# Side-chain substitutions in a nanobody against a plant thioredoxin domain

A protein surface that mixes nonpolar and charged groups poses a chemical problem. Covering the nonpolar groups releases ordered water, which is favorable, but stripping water from the charges is costly unless they receive suitable partners. The site considered here, on the thioredoxin domain of 5'-adenylylsulfate reductase-like 4 from Arabidopsis thaliana, was such a surface, and the binder was a nanobody of 124 residues. All structures and binding effects below were computed, and none was measured.

Target sequence: GVESDERPRFVAVTEGDERWLQIALDMIHKNKCDYVALLFYASWCPFSRSFRPSFDVISSLYSSIPHFAIKESSIKPSTLSKYGVHGFPTLLLLNSTMRARYRGTRMLDSLVAFYSDVTG

Starting nanobody: QLQLVESGGGLVQAGGSLRLSCTASGRILLMGWFRQGPGKEREFVASIVSLIDRTYYADSVKGRFTISRDNAKNTLYLQMNSLKSEDTAVYYCAKITFVGGDNTRLWVKAADVWGKGTRVTVSS

A model of the two together, with the target as the first chain:
């Protein structure tokens, strides 16, 4: 990360697993960012594959938010259930007190609206 | 209602250059160019995201075509250099609703508002 008092811009989506999910949560608790974005995906799922390029663009548009893509095979089913992930792809925006689930499609205008509504 | 109007098409010799323009009646986050050659299906050419420096190109045009935009004028451009006879087509400007990435056919599916097209003919 950057040593200055200015918050760094997050340049790329981080490919994560169970460990990276915990790291994302820790970033919020340590006030390193106000929100994190979690995309739960499955490589065997055509909807996950078609969604990912839009997620990559939205991550660049909202570069103050760290974005994590978490592969289904790299995380326990019990952890998926804990976060209410029952299908793929699932996109969540989290802060210290809430989690918001995106219920839309890969449409960029819908993603922008979701991020704007949640983060204010 | 969102409207897209293309211009700049015409007849040009192989190896030549042409610049297409597309004026939109409102702001569009993701826009692109598509084309339909004689007897062919409509295919993706290039796209650009308006708020960041992110562009995509079909392999057949990489290095020869450059997409750009003027956000103040709501205008999309396509600079076409080193034109070939296989570039002969009706070129369409479109609003694109999601990112197709490396899947060129997905870009066509993603387009939901189309201009009426401008004809480009490349003579040998």
């Amino acid at each position: 990360g950057v040593e200055s008092d200015e918050r760094p811009r997050f340049v790329a989506v981080t490919e994560g697993d169970e460990r990276w999910l915990q790291i994302a949560l820790d970033m919020i608790h340590k006030n390193k960012c106000d929100y994190v974005a979690l995309l739960f995906y499955a490589s065997w799922c055509p909807f996950s594959r078609s969604f990912r390029p839009s997620f990559d663009v939205i991550s660049s548009l909202y570069s103050s938010i760290p974005h994590f893509a978490i592969k289904e095979s790299s995380i326990k089913p019990s952890t998926l259930s804990k976060y209410g992930v029952h299908g793929f792809p699932t996109l969540l925006l989290l802060n210290s007190t809430m989690r918001a689930r995106y219920r839309g499609t890969r449409m960029l205008d819908s993603l922008v609206a979701f991020y704007s509504d949640v983060t204010g | 209602q969102l409207q897209l109007v293309e211009s700049g098409g015409g007849l040009v010799q192989a190896g030549g250059s042409l610049r297409l323009s597309c004026t939109a009646s409102g702001r569009i986050l993701l826009m692109g160019w598509f084309r339909q050659g004689p007897g062919k299906e409509r295919e993706f050419v290039a796209s650009i995201v308006s708020l960041i420096d992110r562009t995509y190109y079909a392999d057949s045009v990489k290095g020869r075509f450059t997409i750009s935009r003027d956000n103040a004028k709501n205008t999309l451009y396509l600079q076409m250099n080193s034109l070939k006879s296989e570039d002969t087509a009706v070129y369409y400007c479109a609003k694109i609703t999601f990112v197709g990435g490396d899947n060129t056919r997905l870009w066509v599916k993603a387009a939901d508002v189309w201009g009426k097209g401008t004809r480009v003919t490349v003579s040998s």

Residues are numbered sequentially along each chain, without an antibody numbering scheme. The target's helices supplied nonpolar Pro53, Val57, Leu61, Leu108 and Val112, polar Ser54 and Ser60, and acidic Asp56 and Asp109, while a loop supplied Arg106 and Met107. Each mutant was made from, and compared with, the best design up to that point, called the parent.

## Tyrosine in place of Val49

The mutant with tyrosine in place of Val49 was predicted to bind far less tightly than the parent. The valine had rested against Val57 of the target. The mutant could not be placed on the target with confidence, so its contacts were unknown, but a large phenolic ring may not have fitted the space of a small branched side chain.

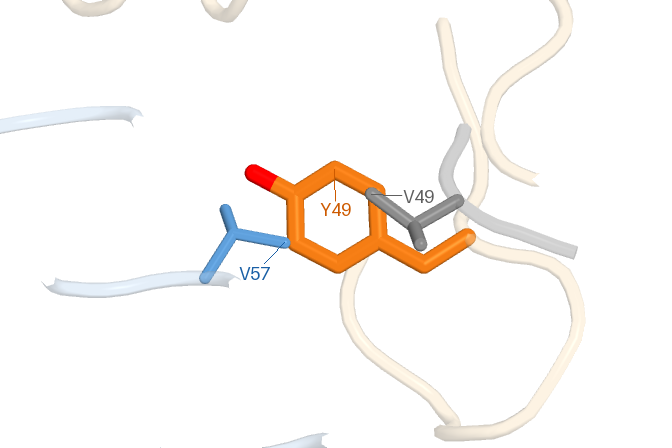
Tyrosine (orange) in place of binder Val49 (gray), with target Val57 (blue). Here and below, any dashes link polar atoms that lie close in one sampled model; the text counts only contacts that most of the models share.

## Isoleucine in place of Leu30

In the modelled complex, the mutant with isoleucine in place of Leu30 bound about as favorably as the parent. Both isomers touched target Leu108, as might be expected of side chains with similar volume and polarity. Binder Val99 lost its own contact with that leucine at no evident cost. The parent was retained.

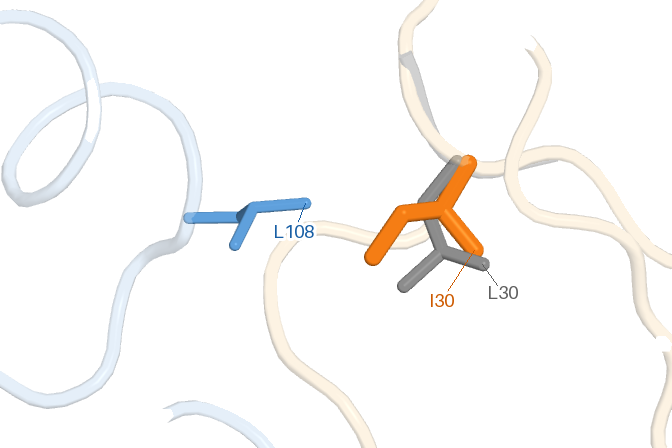
Isoleucine in place of binder Leu30, with target Leu108.

## Leucine in place of Phe98

The predicted outcome for leucine in place of Phe98 was a loss relative to the parent. Leucine still lay against target Arg106, as phenylalanine had, although binder Val99 again parted from target Leu108. An aromatic face can attract the flat, positive guanidinium group of arginine in a way that an aliphatic chain cannot, which may explain the difference.

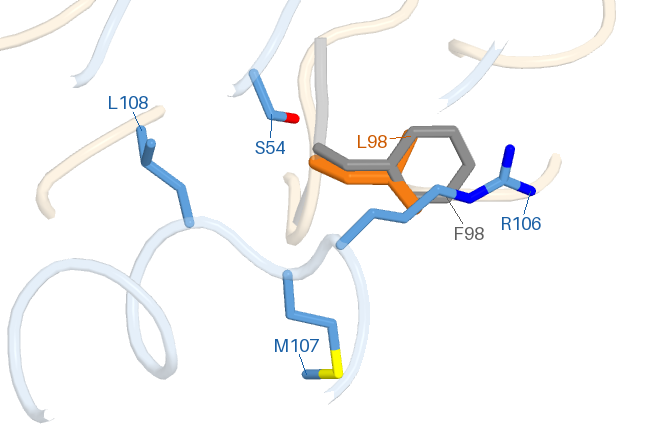
Leucine in place of binder Phe98, with target Ser54, Arg106, Met107 and Leu108.

## Tyrosine in place of Arg54

With tyrosine in place of Arg54, the computed interaction lost much of the parent's strength. The arginine had formed a hydrogen bond to target Ser60, whereas the mutant had no reliable binding geometry. Tyrosine can also donate a hydrogen bond, but its rigid ring probably could not stand in for a long, flexible, positive side chain.

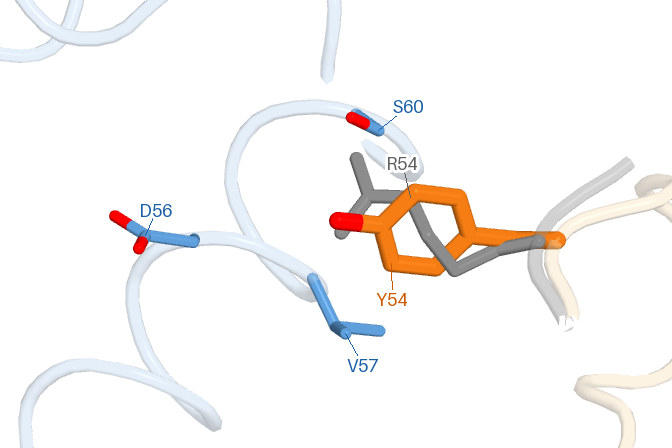
Tyrosine in place of binder Arg54, superimposed on the parent's pose, with target Asp56, Val57 and Ser60.

## Aspartate in place of Phe98

Calculations indicated that aspartate in place of Phe98 strongly disfavored complex formation. An acid might seem a natural partner for target Arg106, on which the phenylalanine had leaned, yet no well-defined complex emerged. A short carboxylate apparently could not make up for the broad surface of the ring.

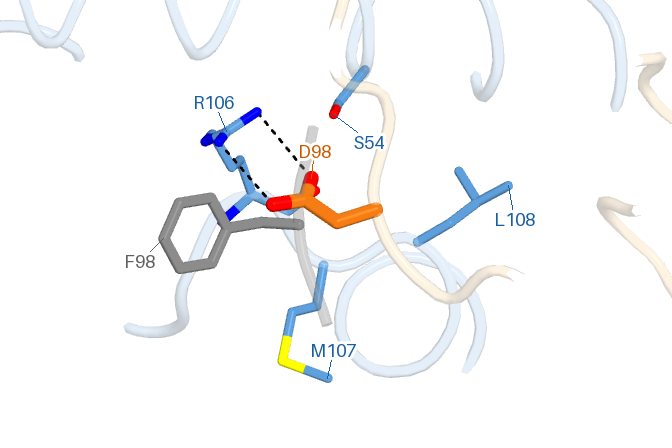
Aspartate in place of binder Phe98, with target Ser54, Arg106, Met107 and Leu108.

## Methionine in place of Ile52

The effect of methionine in place of Ile52 was to weaken predicted binding greatly. Isoleucine had fitted against target Ser60 and Leu61, and without it the nanobody's position became uncertain. Since both side chains are nonpolar, the compact, branched shape of isoleucine was probably what mattered.

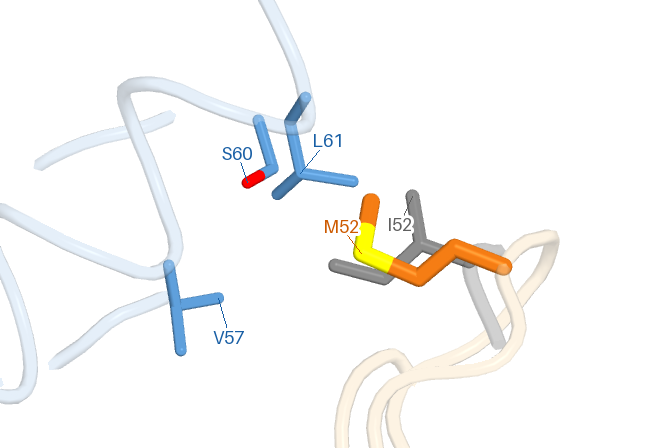
Methionine in place of binder Ile52, with target Val57, Ser60 and Leu61.

## Arginine in place of Phe98 and glutamate in place of Gly101

The mutant with arginine in place of Phe98 and glutamate in place of Gly101 was predicted to bind far less tightly than the parent. The phenylalanine had adjoined target Arg106 and the glycine had grazed target Pro53, but no trustworthy contacts could be assigned to their replacements. Repulsion between arginines was a plausible cause, although the two substitutions could not be judged separately.

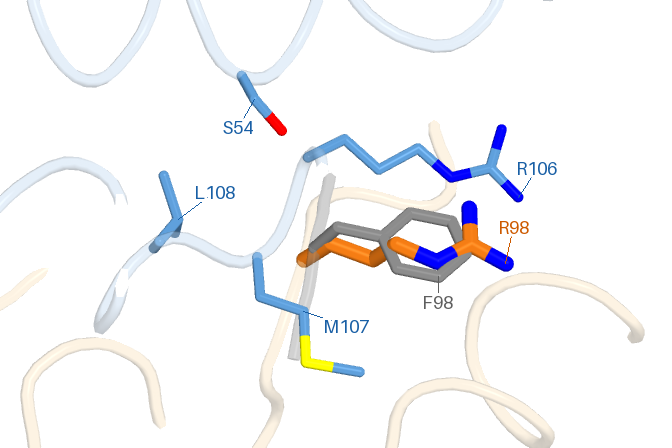
Arginine in place of binder Phe98, with target Ser54, Arg106, Met107 and Leu108.

## Lysine in place of Leu51 and leucine in place of Thr97

In the modelled complex, the mutant with lysine in place of Leu51 and leucine in place of Thr97 bound more favorably than the parent. Binder Leu51 had touched target Leu61, whereas the lysine found no lasting partner. Binder Leu97, like the threonine, lay against target Met107 and made a main-chain hydrogen bond to the backbone of target Leu108.

Leucine may have been the better nonpolar neighbor for methionine, and lysine is well suited to solvent, but neither substitution was tested alone. Both were carried forward in the new parent.

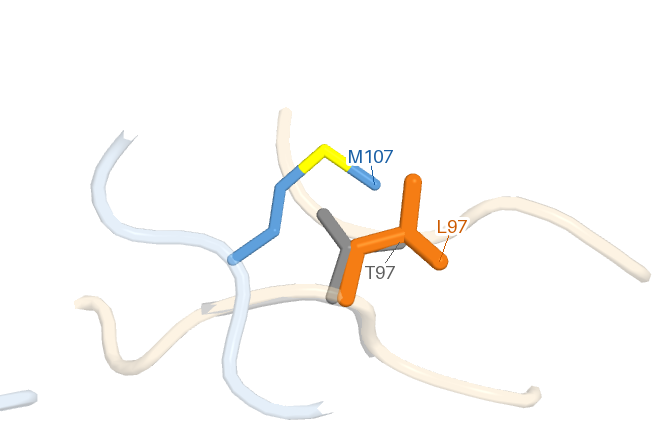
Leucine in place of binder Thr97, with target Met107.

## Methionine in place of Val49

Against the new parent, the predicted outcome for methionine in place of Val49 was a loss. Valine had met target Val57, while methionine also reached target Leu61 and Leu108. Wider contact need not be an advantage: the longer chain may have crowded the interface or paid a price for being immobilized.

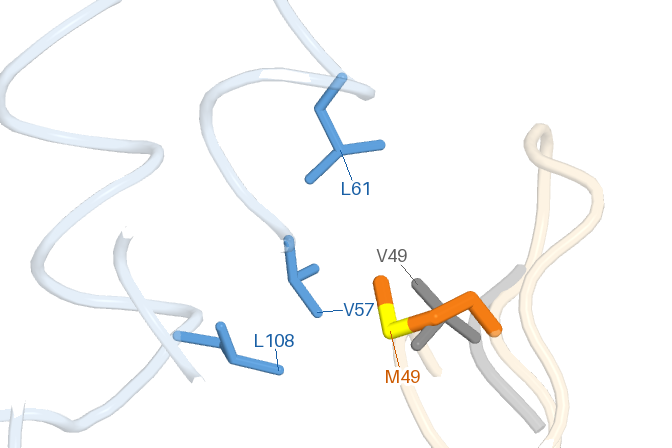
Methionine in place of binder Val49, with target Val57, Leu61 and Leu108.

## Glutamate in place of Leu29 and phenylalanine in place of Leu97

With glutamate in place of Leu29 and phenylalanine in place of Leu97, the computed interaction was much weaker than the parent's. Binder Leu29 had spanned target Leu61 and Leu108, and binder Leu97 had engaged target Met107 and the backbone of Leu108. The mutant adopted no convincing orientation. A charge among leucines, an oversized ring, or both could have been responsible.

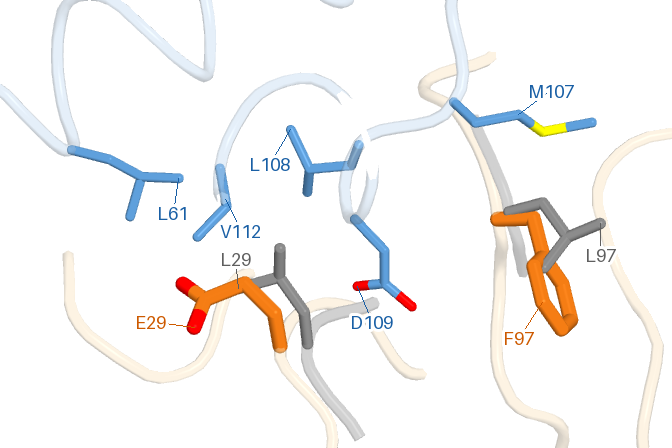
Glutamate in place of binder Leu29 and phenylalanine in place of binder Leu97, with target Leu61, Met107, Leu108, Asp109 and Val112.

## Glutamate in place of Leu106

Calculations indicated that glutamate in place of Leu106 favored complex formation. The binder's leucine had only brushed the target's Arg106, whereas glutamate formed a salt bridge with it. Binder Val99 meanwhile lost its packing against target Ser54, Val57 and Leu108, so the ion pair presumably outweighed that change. This mutant became the parent.

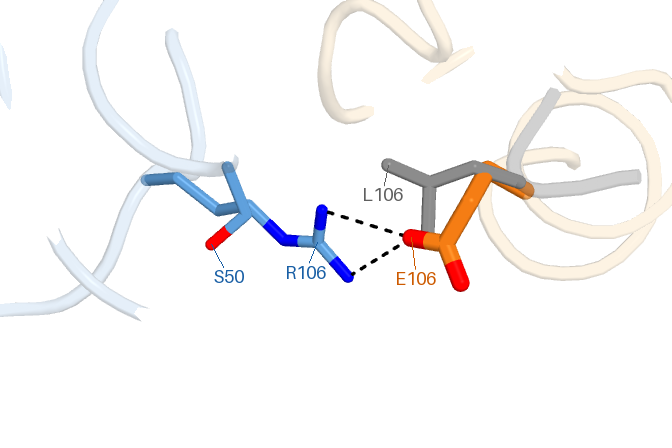
Glutamate in place of binder Leu106, with target Ser50 and Arg106.

## Histidines in place of Tyr56 and Phe98

Putting histidines in place of Tyr56 and Phe98 weakened predicted binding. Binder Tyr56 had made glancing contact with target Val57, and its replacement made no steady contact, while binder His98 stayed against target Arg106. Elsewhere, binder Arg54 settled against target Asp56 and Val57, and binder Lys109 no longer lay near the like charge of target Arg106. These seemingly helpful shifts did not explain the loss, which could have come from either smaller, more polar ring.

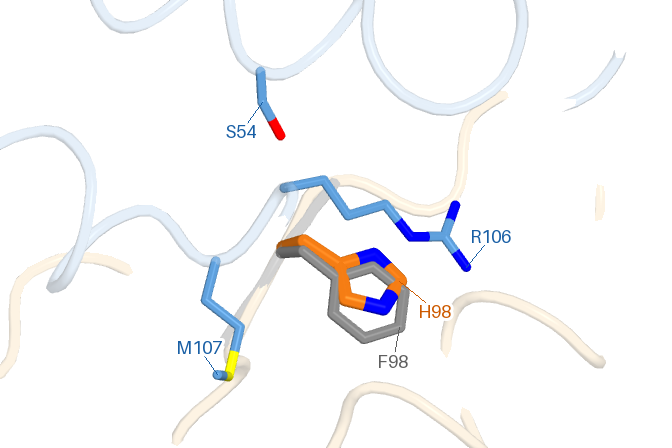
Histidine in place of binder Phe98, with target Ser54, Arg106 and Met107.

## Tyrosine in place of Ile52

The mutant with tyrosine in place of Ile52 was predicted to bind far less tightly than the parent. Tyrosine met target Ser60 and Leu61 just as isoleucine had, so the contacts alone gave no explanation. Taken with the earlier methionine mutant, the result suggested a strict shape requirement at this position.

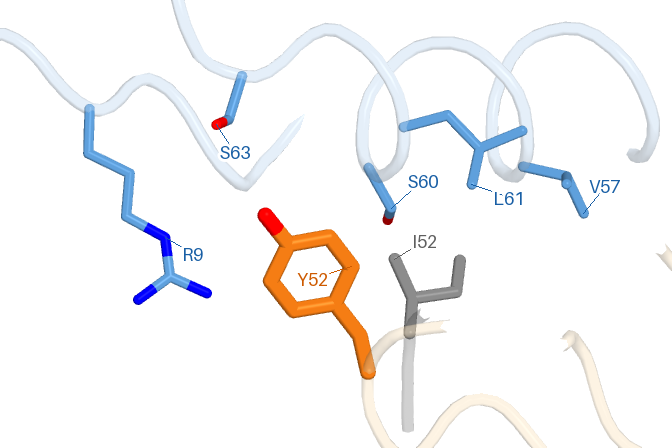
Tyrosine in place of binder Ile52, with target Arg9, Val57, Ser60, Leu61 and Ser63.

## Histidine in place of Val49

In the modelled complex, the mutant with histidine in place of Val49 bound far less favorably than the parent. Contact with target Val57 persisted, but it was now made by a polar ring. Tyrosine, methionine and histidine are all larger than valine, and the two rings fared worst, which pointed to a confined, nonpolar space.

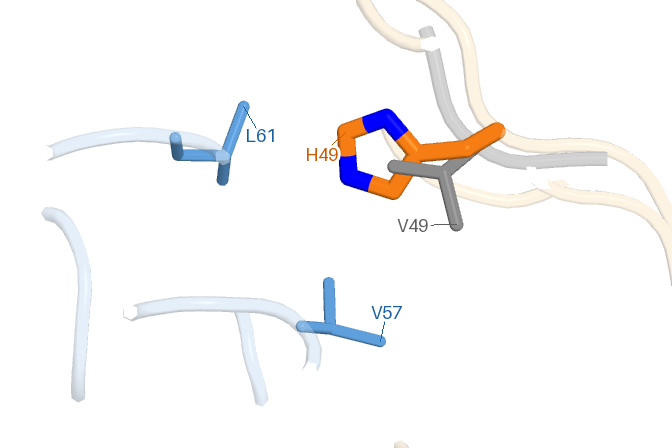
Histidine in place of binder Val49, with target Val57 and Leu61.

## Aspartate in place of Arg54 and tyrosine in place of Glu106

The predicted outcome for aspartate in place of Arg54 together with tyrosine in place of Glu106 was a large loss. The hydrogen bond to target Ser60 disappeared, and the short aspartate scarcely reached that residue or target Val57. The tyrosine gave up the salt bridge to target Arg106 and gained no steady partner. Both missing polar links probably contributed, in unknown proportions.

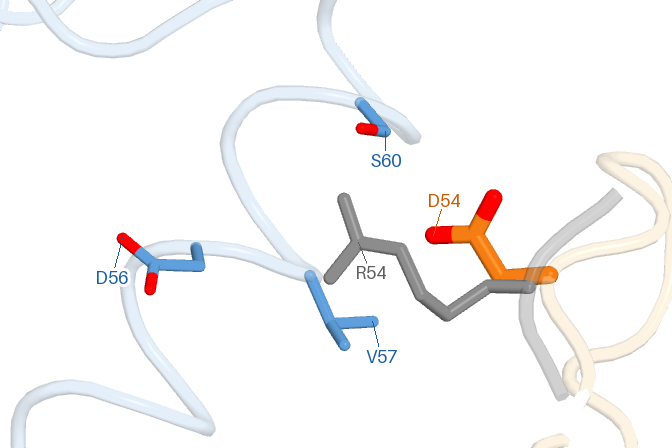
Aspartate in place of binder Arg54, with target Asp56, Val57 and Ser60.

## Phenylalanine in place of Lys51 and proline in place of Tyr56

With phenylalanine in place of Lys51 and proline in place of Tyr56, the computed interaction fell far below the parent's in strength. In this parent the lysine had skimmed target Leu61 and the tyrosine target Val57, and neither replacement held a contact.

The larger changes lay elsewhere. Binder Leu29 left target Leu61, and the salt bridge from binder Lys95 to target Asp109 broke, although binder Arg54 gained contact with target Val57, and binder Val99 with target Ser54 and Val57. A backbone constrained by proline, or the new aromatic ring, may have altered how the nanobody sat.

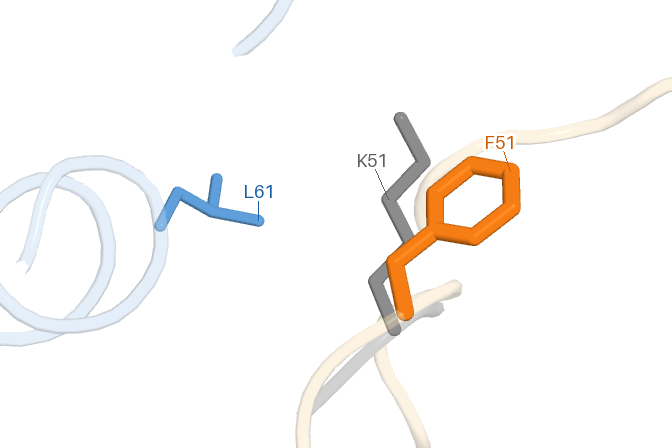
Phenylalanine in place of binder Lys51, with target Leu61.

## Serine in place of Leu29

Calculations indicated that serine in place of Leu29 strongly disfavored complex formation. The leucine had nestled against target Leu61 and Leu108, while the mutant gave no dependable model of the complex. Small, polar serine probably could not cover this hydrophobic patch.

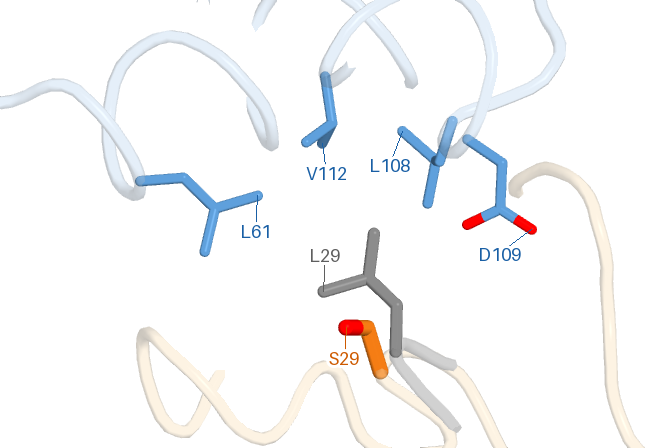
Serine in place of binder Leu29, superimposed on the parent's pose, with target Leu61, Leu108, Asp109 and Val112.

## Aspartate in place of Asn103

The effect of aspartate in place of Asn103 was to strengthen predicted binding. Neither residue made sustained contact with the target, but binder Val99 recovered a backbone hydrogen bond to target Ser54 and its packing against target Ser54 and Val57. The benefit was probably indirect, perhaps arising from the conformation of the binder's loop. The substitution was kept.

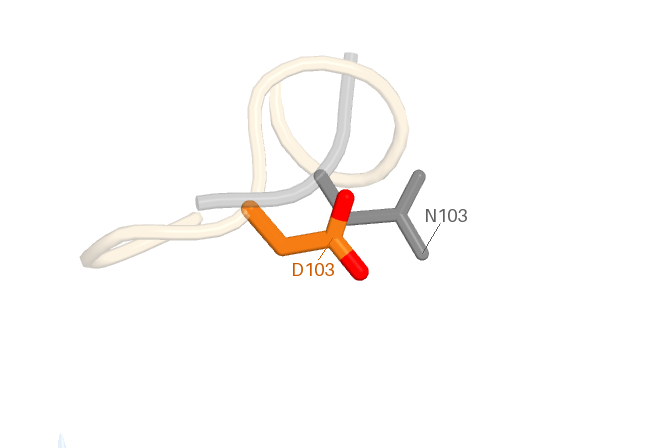
Aspartate in place of binder Asn103, with no target residue near enough to be drawn.

## The resulting design and the preferences of the site

The best design of the series differed from the starting nanobody by Lys51, Leu97, Asp103 and Glu106. It was predicted to bind far better than the start, and its interface was modelled with confidence.

Final nanobody: QLQLVESGGGLVQAGGSLRLSCTASGRILLMGWFRQGPGKEREFVASIVSKIDRTYYADSVKGRFTISRDNAKNTLYLQMNSLKSEDTAVYYCAKILFVGGDDTREWVKAADVWGKGTRVTVSS

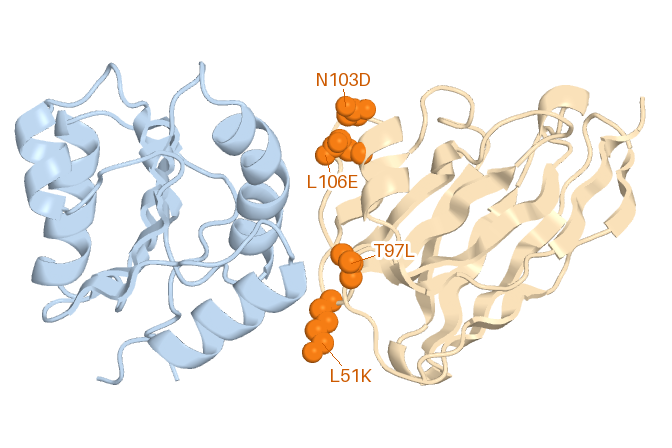
The whole final complex, with the target in pale blue, the binder in pale orange and the side chains that differ from the start as orange spheres.

The predictions favored a closely fitted aliphatic center. In the binder, this meant leucine at position 29 against target Leu61 and Leu108, leucine or isoleucine at 30 against target Leu108, a small valine at 49 against target Val57, and a branched isoleucine at 52 against target Ser60 and Leu61. Binder Leu97 lay on target Met107 and hydrogen-bonded to the backbone of target Leu108, while binder Val99, which was never varied, covered target Pro53, Ser54 and Val57.

Around that center, the predictions favored specific partners for the polar groups. Target Arg106 was best served by phenylalanine at binder position 98 and glutamate at 106, and target Ser60 by arginine at 54, while the unvaried binder Lys95 paired with target Asp109. Aspartate at binder position 103 was preferred despite lacking a steady target contact, and lysine at 51 was supported only in combination with Leu97.

The changes to avoid in the binder, according to these calculations, were larger side chains at position 49, longer or aromatic ones at 52, a small polar one at 29, loss of the phenyl ring at 98 and replacement of the arginine at 54.